Side-chain swaps in a minibinder against a Flavobacteriaceae RHS repeat protein

The target is an RHS repeat protein from Flavobacteriaceae, or possibly one domain of it. Its binding site is formed mainly by strands, together with neighbouring loops and helices.

Target sequence: MGYDYSQPIAKIENATYAQVMTALGKTNTETLSYLQSYTESQIQTEIQKIRSAISTAQVTTITYIPLVGVSTMTDPRGEKITYHYDNFNRLEFVKDTQGNILKENKYNYKN

Starting 88-residue minibinder: QVILLELDPDAESMSPGFLASQFQILEVLGFPDAAERIRRIVREALGPSVDPDSPDAFRDLSPEDRREAMRYFVEAFGSPAAIPEALR

Co-folded model of the target and the binder:
């Protein structure tokens, strides 16, 4: 209840909270706690309901790899950026929807 | 108006590795104000001799300081200018 910090999964512009909750099939008094156990794919599908129902809304979806970091970020037009981590869970490269590397970090460690 | 839909972080999502990768994402994606606020958290909590750009800097942060660092990521993400340049 009294969270000092949170983990965002969606950013929505040009929509009201009531419209968003309706798109999710929820009343305004319901919580979003049901999303807590969702996989990345389930989060994407659920947030897609908002994009589909509110065509004027600008929706960004964020998914996470547990204990590692951000996995994907999907912009309002549906273009997805993926974040890729090395075996030490450090960000290694960022790819666009087509697989082109947008950014690359190189780590020169023996391990 | 900006609406953020949010989950409660679990203890595993608050790990030093998770925070280190999110800090690197802020720098890569061009949110320098948020990255600098997180650097200040590290310096204030751990002292001026700690390198805030080190991948290990977050290992020694308290859970409370880790939570505050994650809040700056959320604030950056929620601003009107938060969408990364790479997505434009």
């Amino acid at each position: 209840m009294g969270y000092d910090y949170s983990q965002p999964i969606a950013k929505i512009e040009n929509a009201t909270y009531a419209q968003v909750m309706t798109a999710l099939g929820k009343t305004n008094t319901e919580t979003l706690s049901y999303l807590q156990s969702y996989t990345e794919s389930q989060i994407q599908t659920e947030i897609q309901k908002i994009r589909s129902a509110i065509s004027t809304a600008q929706v960004t979806t964020i998914t996470y790899i547990p204990l590692v970091g951000v996995s994907t970020m999907t912009d309002p037009r549906g273009e997805k950026i993926t974040y890729h981590y090395d075996n030490f869970n450090r960000l290694e490269f960022v790819k666009d929807t087509q697989g082109n590397i947008l950014k690359e970090n190189k780590y020169n460690y023996k391990n | 108006q900006v609406i953020l839909l949010e989950l409660d972080p679990d203890a595993e999502s608050m790990s030093p590795g998770f925070l280190a990768s999110q800090f690197q994402i802020l720098e890569v994606l061009g949110f320098p104000d948020a990255a600098e606020r997180i650097r200040r958290i590290v310096r204030e909590a751990l002292g001026p001799s700690v390198d805030p750009d080190s991948p290990d800097a977050f290992r020694d942060l308290s859970p409370e300081d880790r939570r505050e660092a994650m809040r700056y990521f959320v604030e950056a993400f929620g601003s009107p200018a938060a969408i990364p340049e790479a997505l434009r």

All structures and outcomes described here are computed predictions, and none has been tested by experiment. Initially, the binder's first strand forms backbone hydrogen bonds with target Q7, I9, A10 and I12, while its first and fourth helices rest on adjacent surfaces. Each design is compared with its parent, the best design so far, and swaps are carried forward only when they improve on it.

1. I3H+P84S is predicted to leave the binder holding the target less tightly. In the parent, strand residue I3 pairs its backbone with target I12 and lies against target T16 and Y17, whereas loop residue P84 only grazes target M73. The variant cannot be placed reliably. Loss of aliphatic packing at position 3 is a plausible cause, although the swaps are not tested separately.

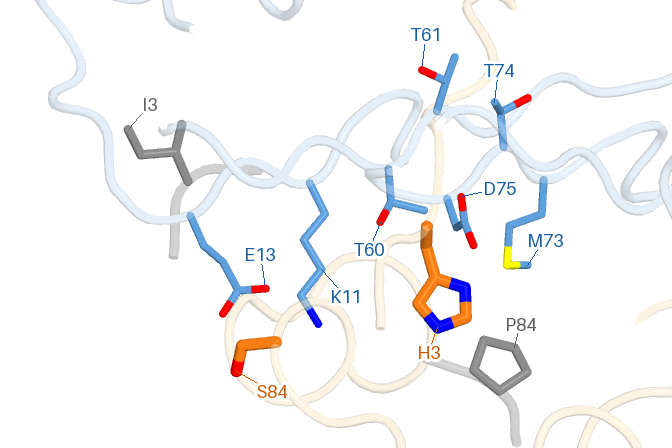
I3H+P84S overlaid on the parent's pose near target K11, E13 and M73, with old side chains gray, new ones orange and target residues blue. Dashes in these pictures mark polar contacts in a single prediction; the text follows the consensus of the predictions, so the two can differ.

2. L7V+S13D+R67K in the binder weakens predicted binding, and no dependable pose emerges. The parent's strand residue L7 sits against target I9, L35 and Q36, its loop residue S13 is peripheral, and its fourth-helix R67 meets target D4 and Y5. The shorter valine may underfill leucine's space, but either other swap could contribute.

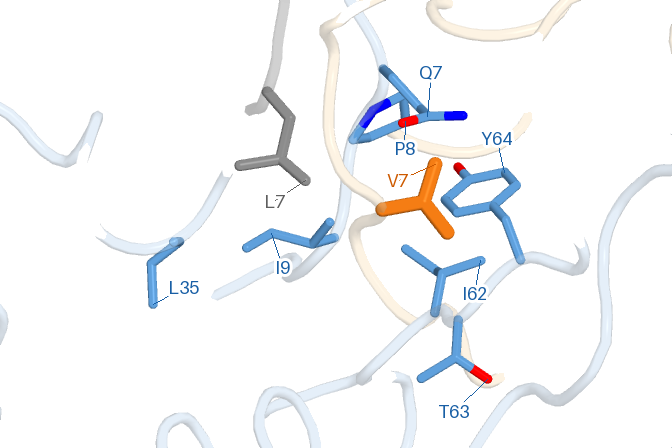
L7V overlaid on the parent's pose, with target Q7, I9 and L35.

3. As a variant of the parent, F18A+V74I is predicted to be about equally effective. First-helix F18 covers target Y64, V68 and G69, of which alanine retains only V68. In the fourth helix, position 74 moves from target P8 to S6, and binder R67 leaves target Y5. The ring at position 18 appears dispensable in this combination.

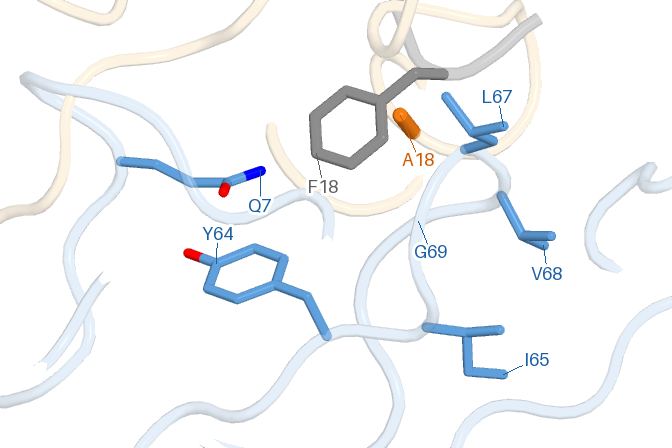
F18A beside target Y64, V68 and G69.

4. Our model suggests that I25Y+S79D has little effect on recognition of the target. First-helix position 25 keeps target Y83 and exchanges target V70 for M73. Loop position 79 retains its hydrogen bond to target K11, as a bond made through the backbone readily can. Binder F77 also reaches target A10, without evident benefit.

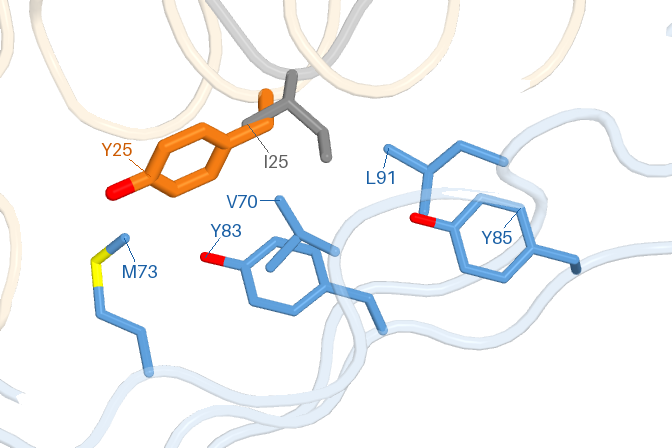
I25Y among target V70, M73 and Y83.

5. The computed effect of I3V+M14L+S15P on binding is neutral. Binder V3 preserves the strand's contacts and adds target V20. In the following loop, L14 still meets target Y5, while P15, lacking serine's hydroxyl, rests on target L67 instead of hydrogen bonding to it. Binder V2 and E12 lose target E13 and L67, respectively, so gains and losses may cancel.

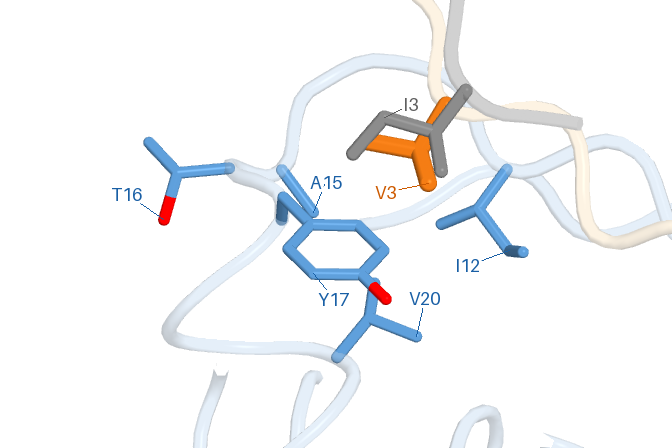
I3V with target I12, T16, Y17 and V20.

6. E12Y+Q24I is expected to leave the binder attached about as tightly. Loop position 12 turns from target L67 to Q7, and first-helix position 24, previously just brushing target L91, settles against target Y83. The pose shifts, and binder I25 trades target Y83 for Y64. The added hydrophobic surface seems to redistribute packing without improving it.

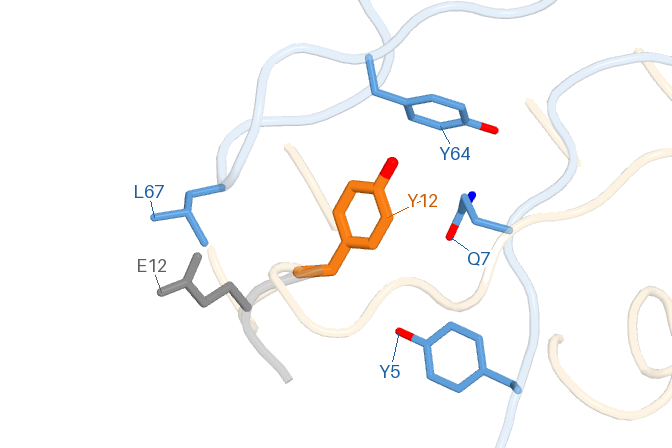
E12Y near target Q7 and L67.

7. P9F+P55M+G78W leaves modelled binding essentially as it is. Binder F9 has the amide hydrogen that proline lacks and pairs its backbone with target Y5. Third-helix M55 reaches target N89 and R90, and fourth-helix W78 spreads over target P8 through K11 and I62. However, binder I3, E6 and E12 lose packing on target I12, S6 and L67, respectively, which may offset these additions.

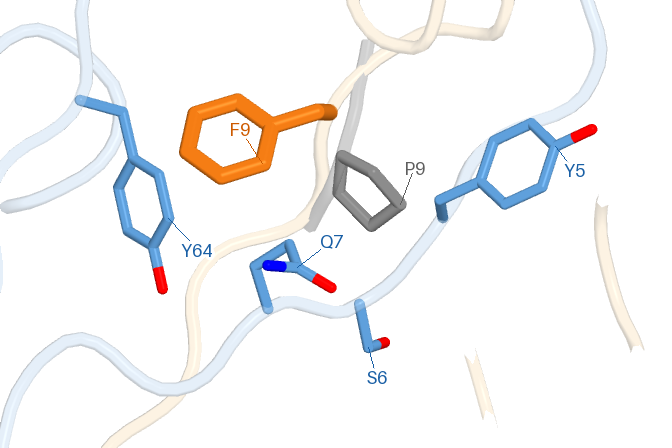
P9F alongside target Y5, Q7 and Y64.

8. Relative to the parent, I25L+F73A+A82L is a weaker predicted binder. The parent's I25 lies on target V70 and Y83, while fourth-helix F73 and loop residue A82 scarcely reach the target. With no trustworthy pose for the variant, the cause is unresolved. Altered branching at position 25 could matter, as could the loss of a ring that supports the binder's own fold.

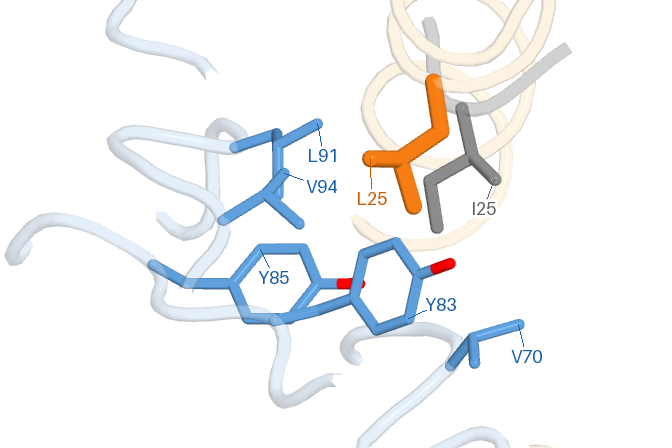
I25L overlaid on the parent's pose, with target V70, Y83 and Y85.

9. Our model suggests that L29F+F77Q hinders recognition, and it finds no convincing placement. In the parent, first-helix L29 and fourth-helix F77 both touch target M73, and F77 also covers target P8 and I62. Polar glutamine probably suits this nonpolar patch poorly, though a bulkier residue at position 29 might also crowd it.

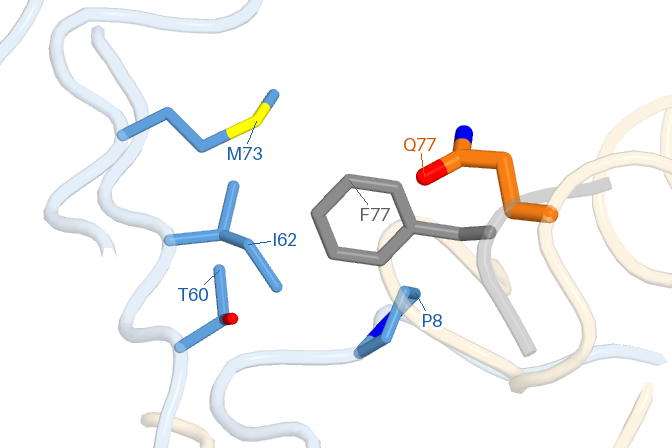
F77Q overlaid on the parent's pose, with target P8, I62 and M73.

10. The predicted effect of V74R+E85L on binding is positive, and this design becomes the parent. Fourth-helix V74 rests on target P8, whereas R74 only skims target Y5. Loop position 85 has no persistent contact before or after. These contacts do not explain the gain, although both swaps make the binder's net charge more positive.

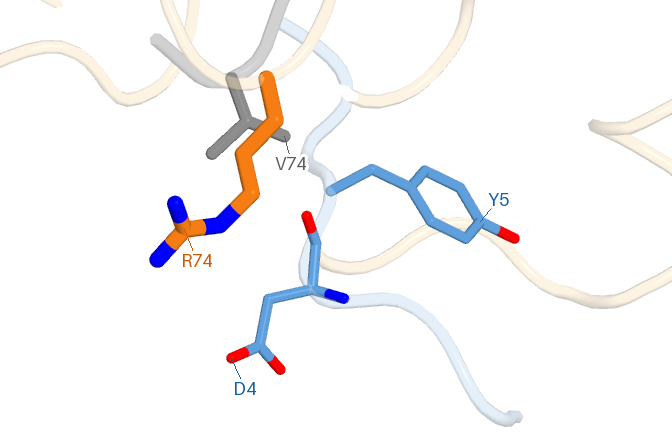
V74R near target D4 and Y5, with the old binder overlaid on the new pose.

11. E6S+S21F is expected to leave the binder less tightly bound. Strand residue E6 hydrogen bonds to target S6 and lies along target Q7 and P8, which the short serine hardly reaches. First-helix S21 gives up a hydrogen bond to the backbone of target V70 for ring contacts with target Y85 and L91. Binder L5 and I25 also lose packing. The new ring apparently fails to repay these losses.

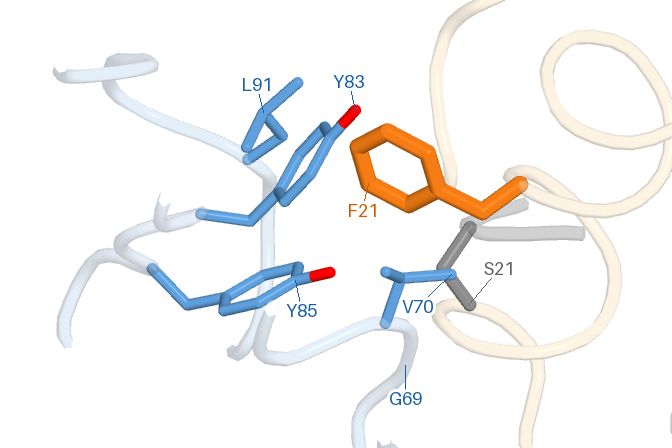
S21F among target V70, Y85 and L91.

12. I3M+S21R+D56E in the binder weakens computed binding. Binder M3 keeps the strand's contacts and adds target V20, and third-helix position 56 stays off the interface. Binder R21 replaces the bond to target V70 with bonds to the backbones of target L67, V68 and N89, while binder Q24 loses target L91. The contacts offer no clear explanation, but designs 11 and 12 together hint that position 21 is better kept small.

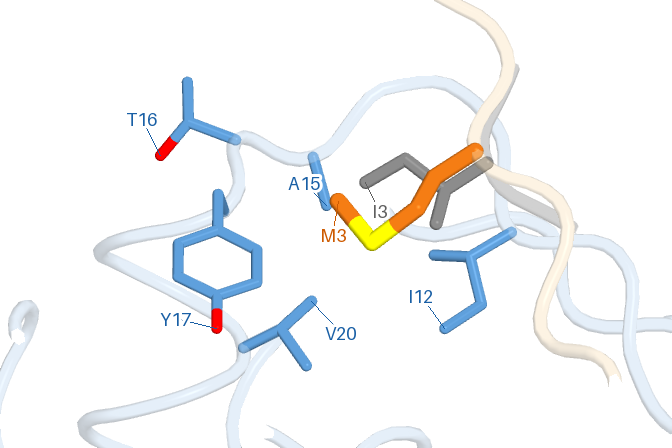
I3M with target I12, T16, Y17 and V20.

13. As a variant of the parent, I3P+M14D is a far weaker predicted binder, with no reliable pose. Proline cannot donate a backbone hydrogen bond and fits strands poorly, so it may break the pairing of position 3 with target I12. Aspartate at loop position 14 also puts a charge where methionine lies against target Y5. Either change could be damaging.

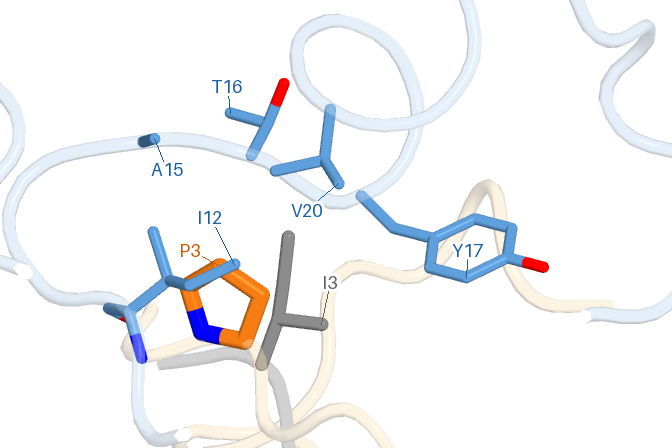
I3P with target I12, T16 and Y17.

14. Our model suggests that P9E+A82S enhances recognition, and both swaps are kept. Binder P9 merely leans on target Y5, whereas E9 pairs with its backbone and touches target Q7. Position 82 stays clear of the target. The pose shifts, and binder A11 and Q22 gain hydrogen bonds to target D4 and Y5, respectively, although some packing is lost and binder D10 nears the like-charged target D4. Longer strand pairing may help, but it does not guarantee a gain, since design 7 has it too.

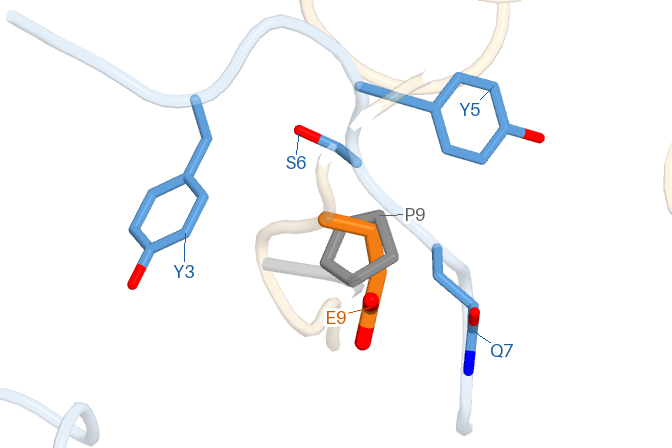
P9E alongside target Y3, Y5 and Q7.

15. The modelled effect of E6D+D8S+E9R is positive, and these strand swaps pass into the parent. Binder R9 extends backbone pairing to target D4 and hydrogen bonds to target Q7. Binder S8 keeps target Y3 and bonds through its backbone to target Q36, while D6 lets go of target P8. Less negative charge near target D4 may contribute, though no single swap can be credited.

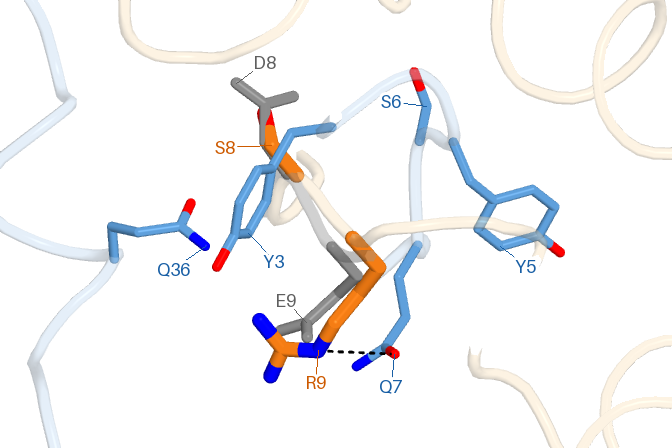
E9R+D8S with target Y3, Y5, Q7 and Q36.

16. I3L+I25V is predicted to leave the binder holding the target more tightly, making this the new parent. Binder L3 retains backbone pairing with target I12 but no longer touches target T16. The smaller V25 adds target I62 to V70 and M73, and nearby binder L29 gains target T60. The first helix may seat more closely, outweighing a lost salt bridge between binder D51 and target K103.

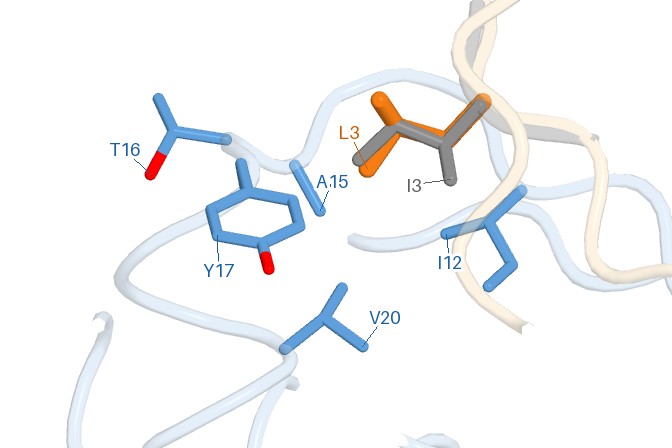
I3L with target I12, T16 and Y17.

17. A81G+P84A weakens predicted binding. Neither loop position has a lasting target contact in the parent, and G81 only brushes target Q36. Binder I83 gains target L32, but target D4 loses both its hydrogen bond with binder A11 and its salt bridge with binder R74. Adding glycine and removing proline may loosen the loop and disturb the interface indirectly.

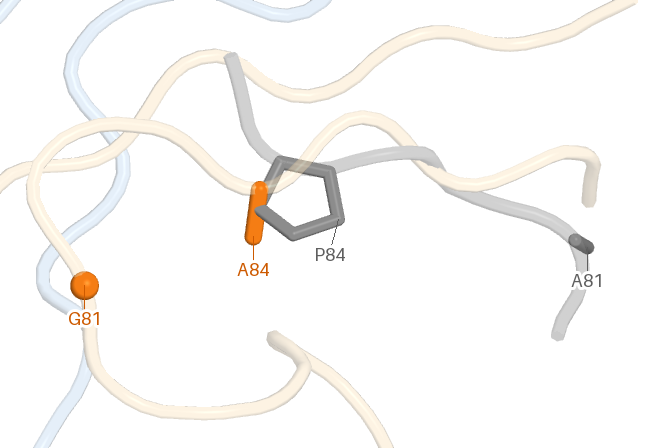
A81G+P84A, with the old binder overlaid on the new pose and no target residue close enough to draw.

18. Compared with the parent, V2R+L4I is a far weaker predicted binder. Both strand positions still touch target K11. Further along, binder L5 and S8 lose packing on target A10 and Y3, and R9 loses its pairing with target D4, although binder A11 now pairs with target Y3. Repulsion between the new arginine and target K11 is one possible cause, and altered branching at position 4 is another.

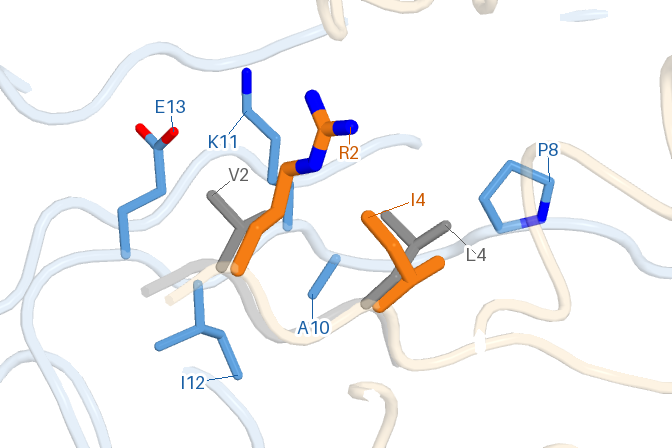
V2R+L4I beside target A10, K11 and E13.

Design 16 is the best overall, with a confidently modelled interface and far better predicted binding than the start. It accumulates the swaps of designs 10, 14, 15 and 16, amounting to I3L+E6D+D8S+P9R+I25V+V74R+A82S+E85L.

Final sequence: QVLLLDLSRDAESMSPGFLASQFQVLEVLGFPDAAERIRRIVREALGPSVDPDSPDAFRDLSPEDRREAMRYFREAFGSPASIPLALR

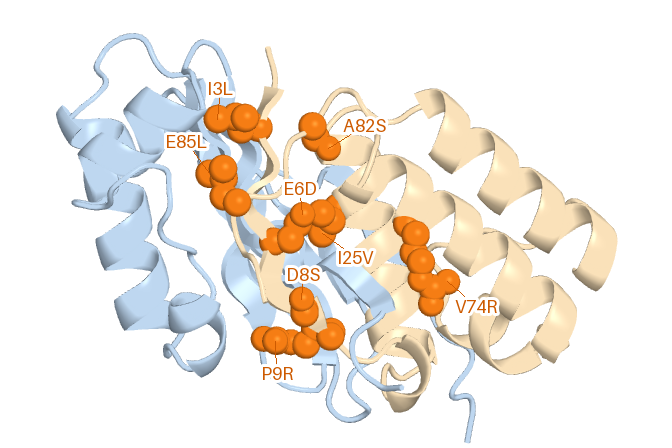
The whole final complex, with the target pale blue, the binder pale orange and side chains that differ from the start as orange spheres.

The predictions favor a binder strand whose positions 3, 5, 7 and 9 pair with the target backbone from I12 back to D4. Position 3 accepts leucine, isoleucine or valine, and leucines at 5 and 7 cover target I9 and L35. Position 9 does best with a free backbone amide, with arginine preferred in combination with binder D6 and S8.

Beside the strand, they favor a small polar residue at binder position 21 to bond with the backbone of target V70, and modest aliphatic residues at 25 and 29 against target I62 and M73. In the final model, binder M14, M70, F73 and F77 gather around target Y5, binder R74 and D53 form salt bridges with target D4 and K103, and binder L85 reaches target Y17, V20 and L32.

Because the swaps always come in groups, what to avoid is an inference. The predictions disfavor designs with proline or histidine at binder position 3, arginine at 2 beside target K11, a shorter side chain at 7, bulk at 21, polar replacements at 14 or 77, or a more flexible loop at 81 and 84. Extra contact from large side chains does not by itself improve predicted binding.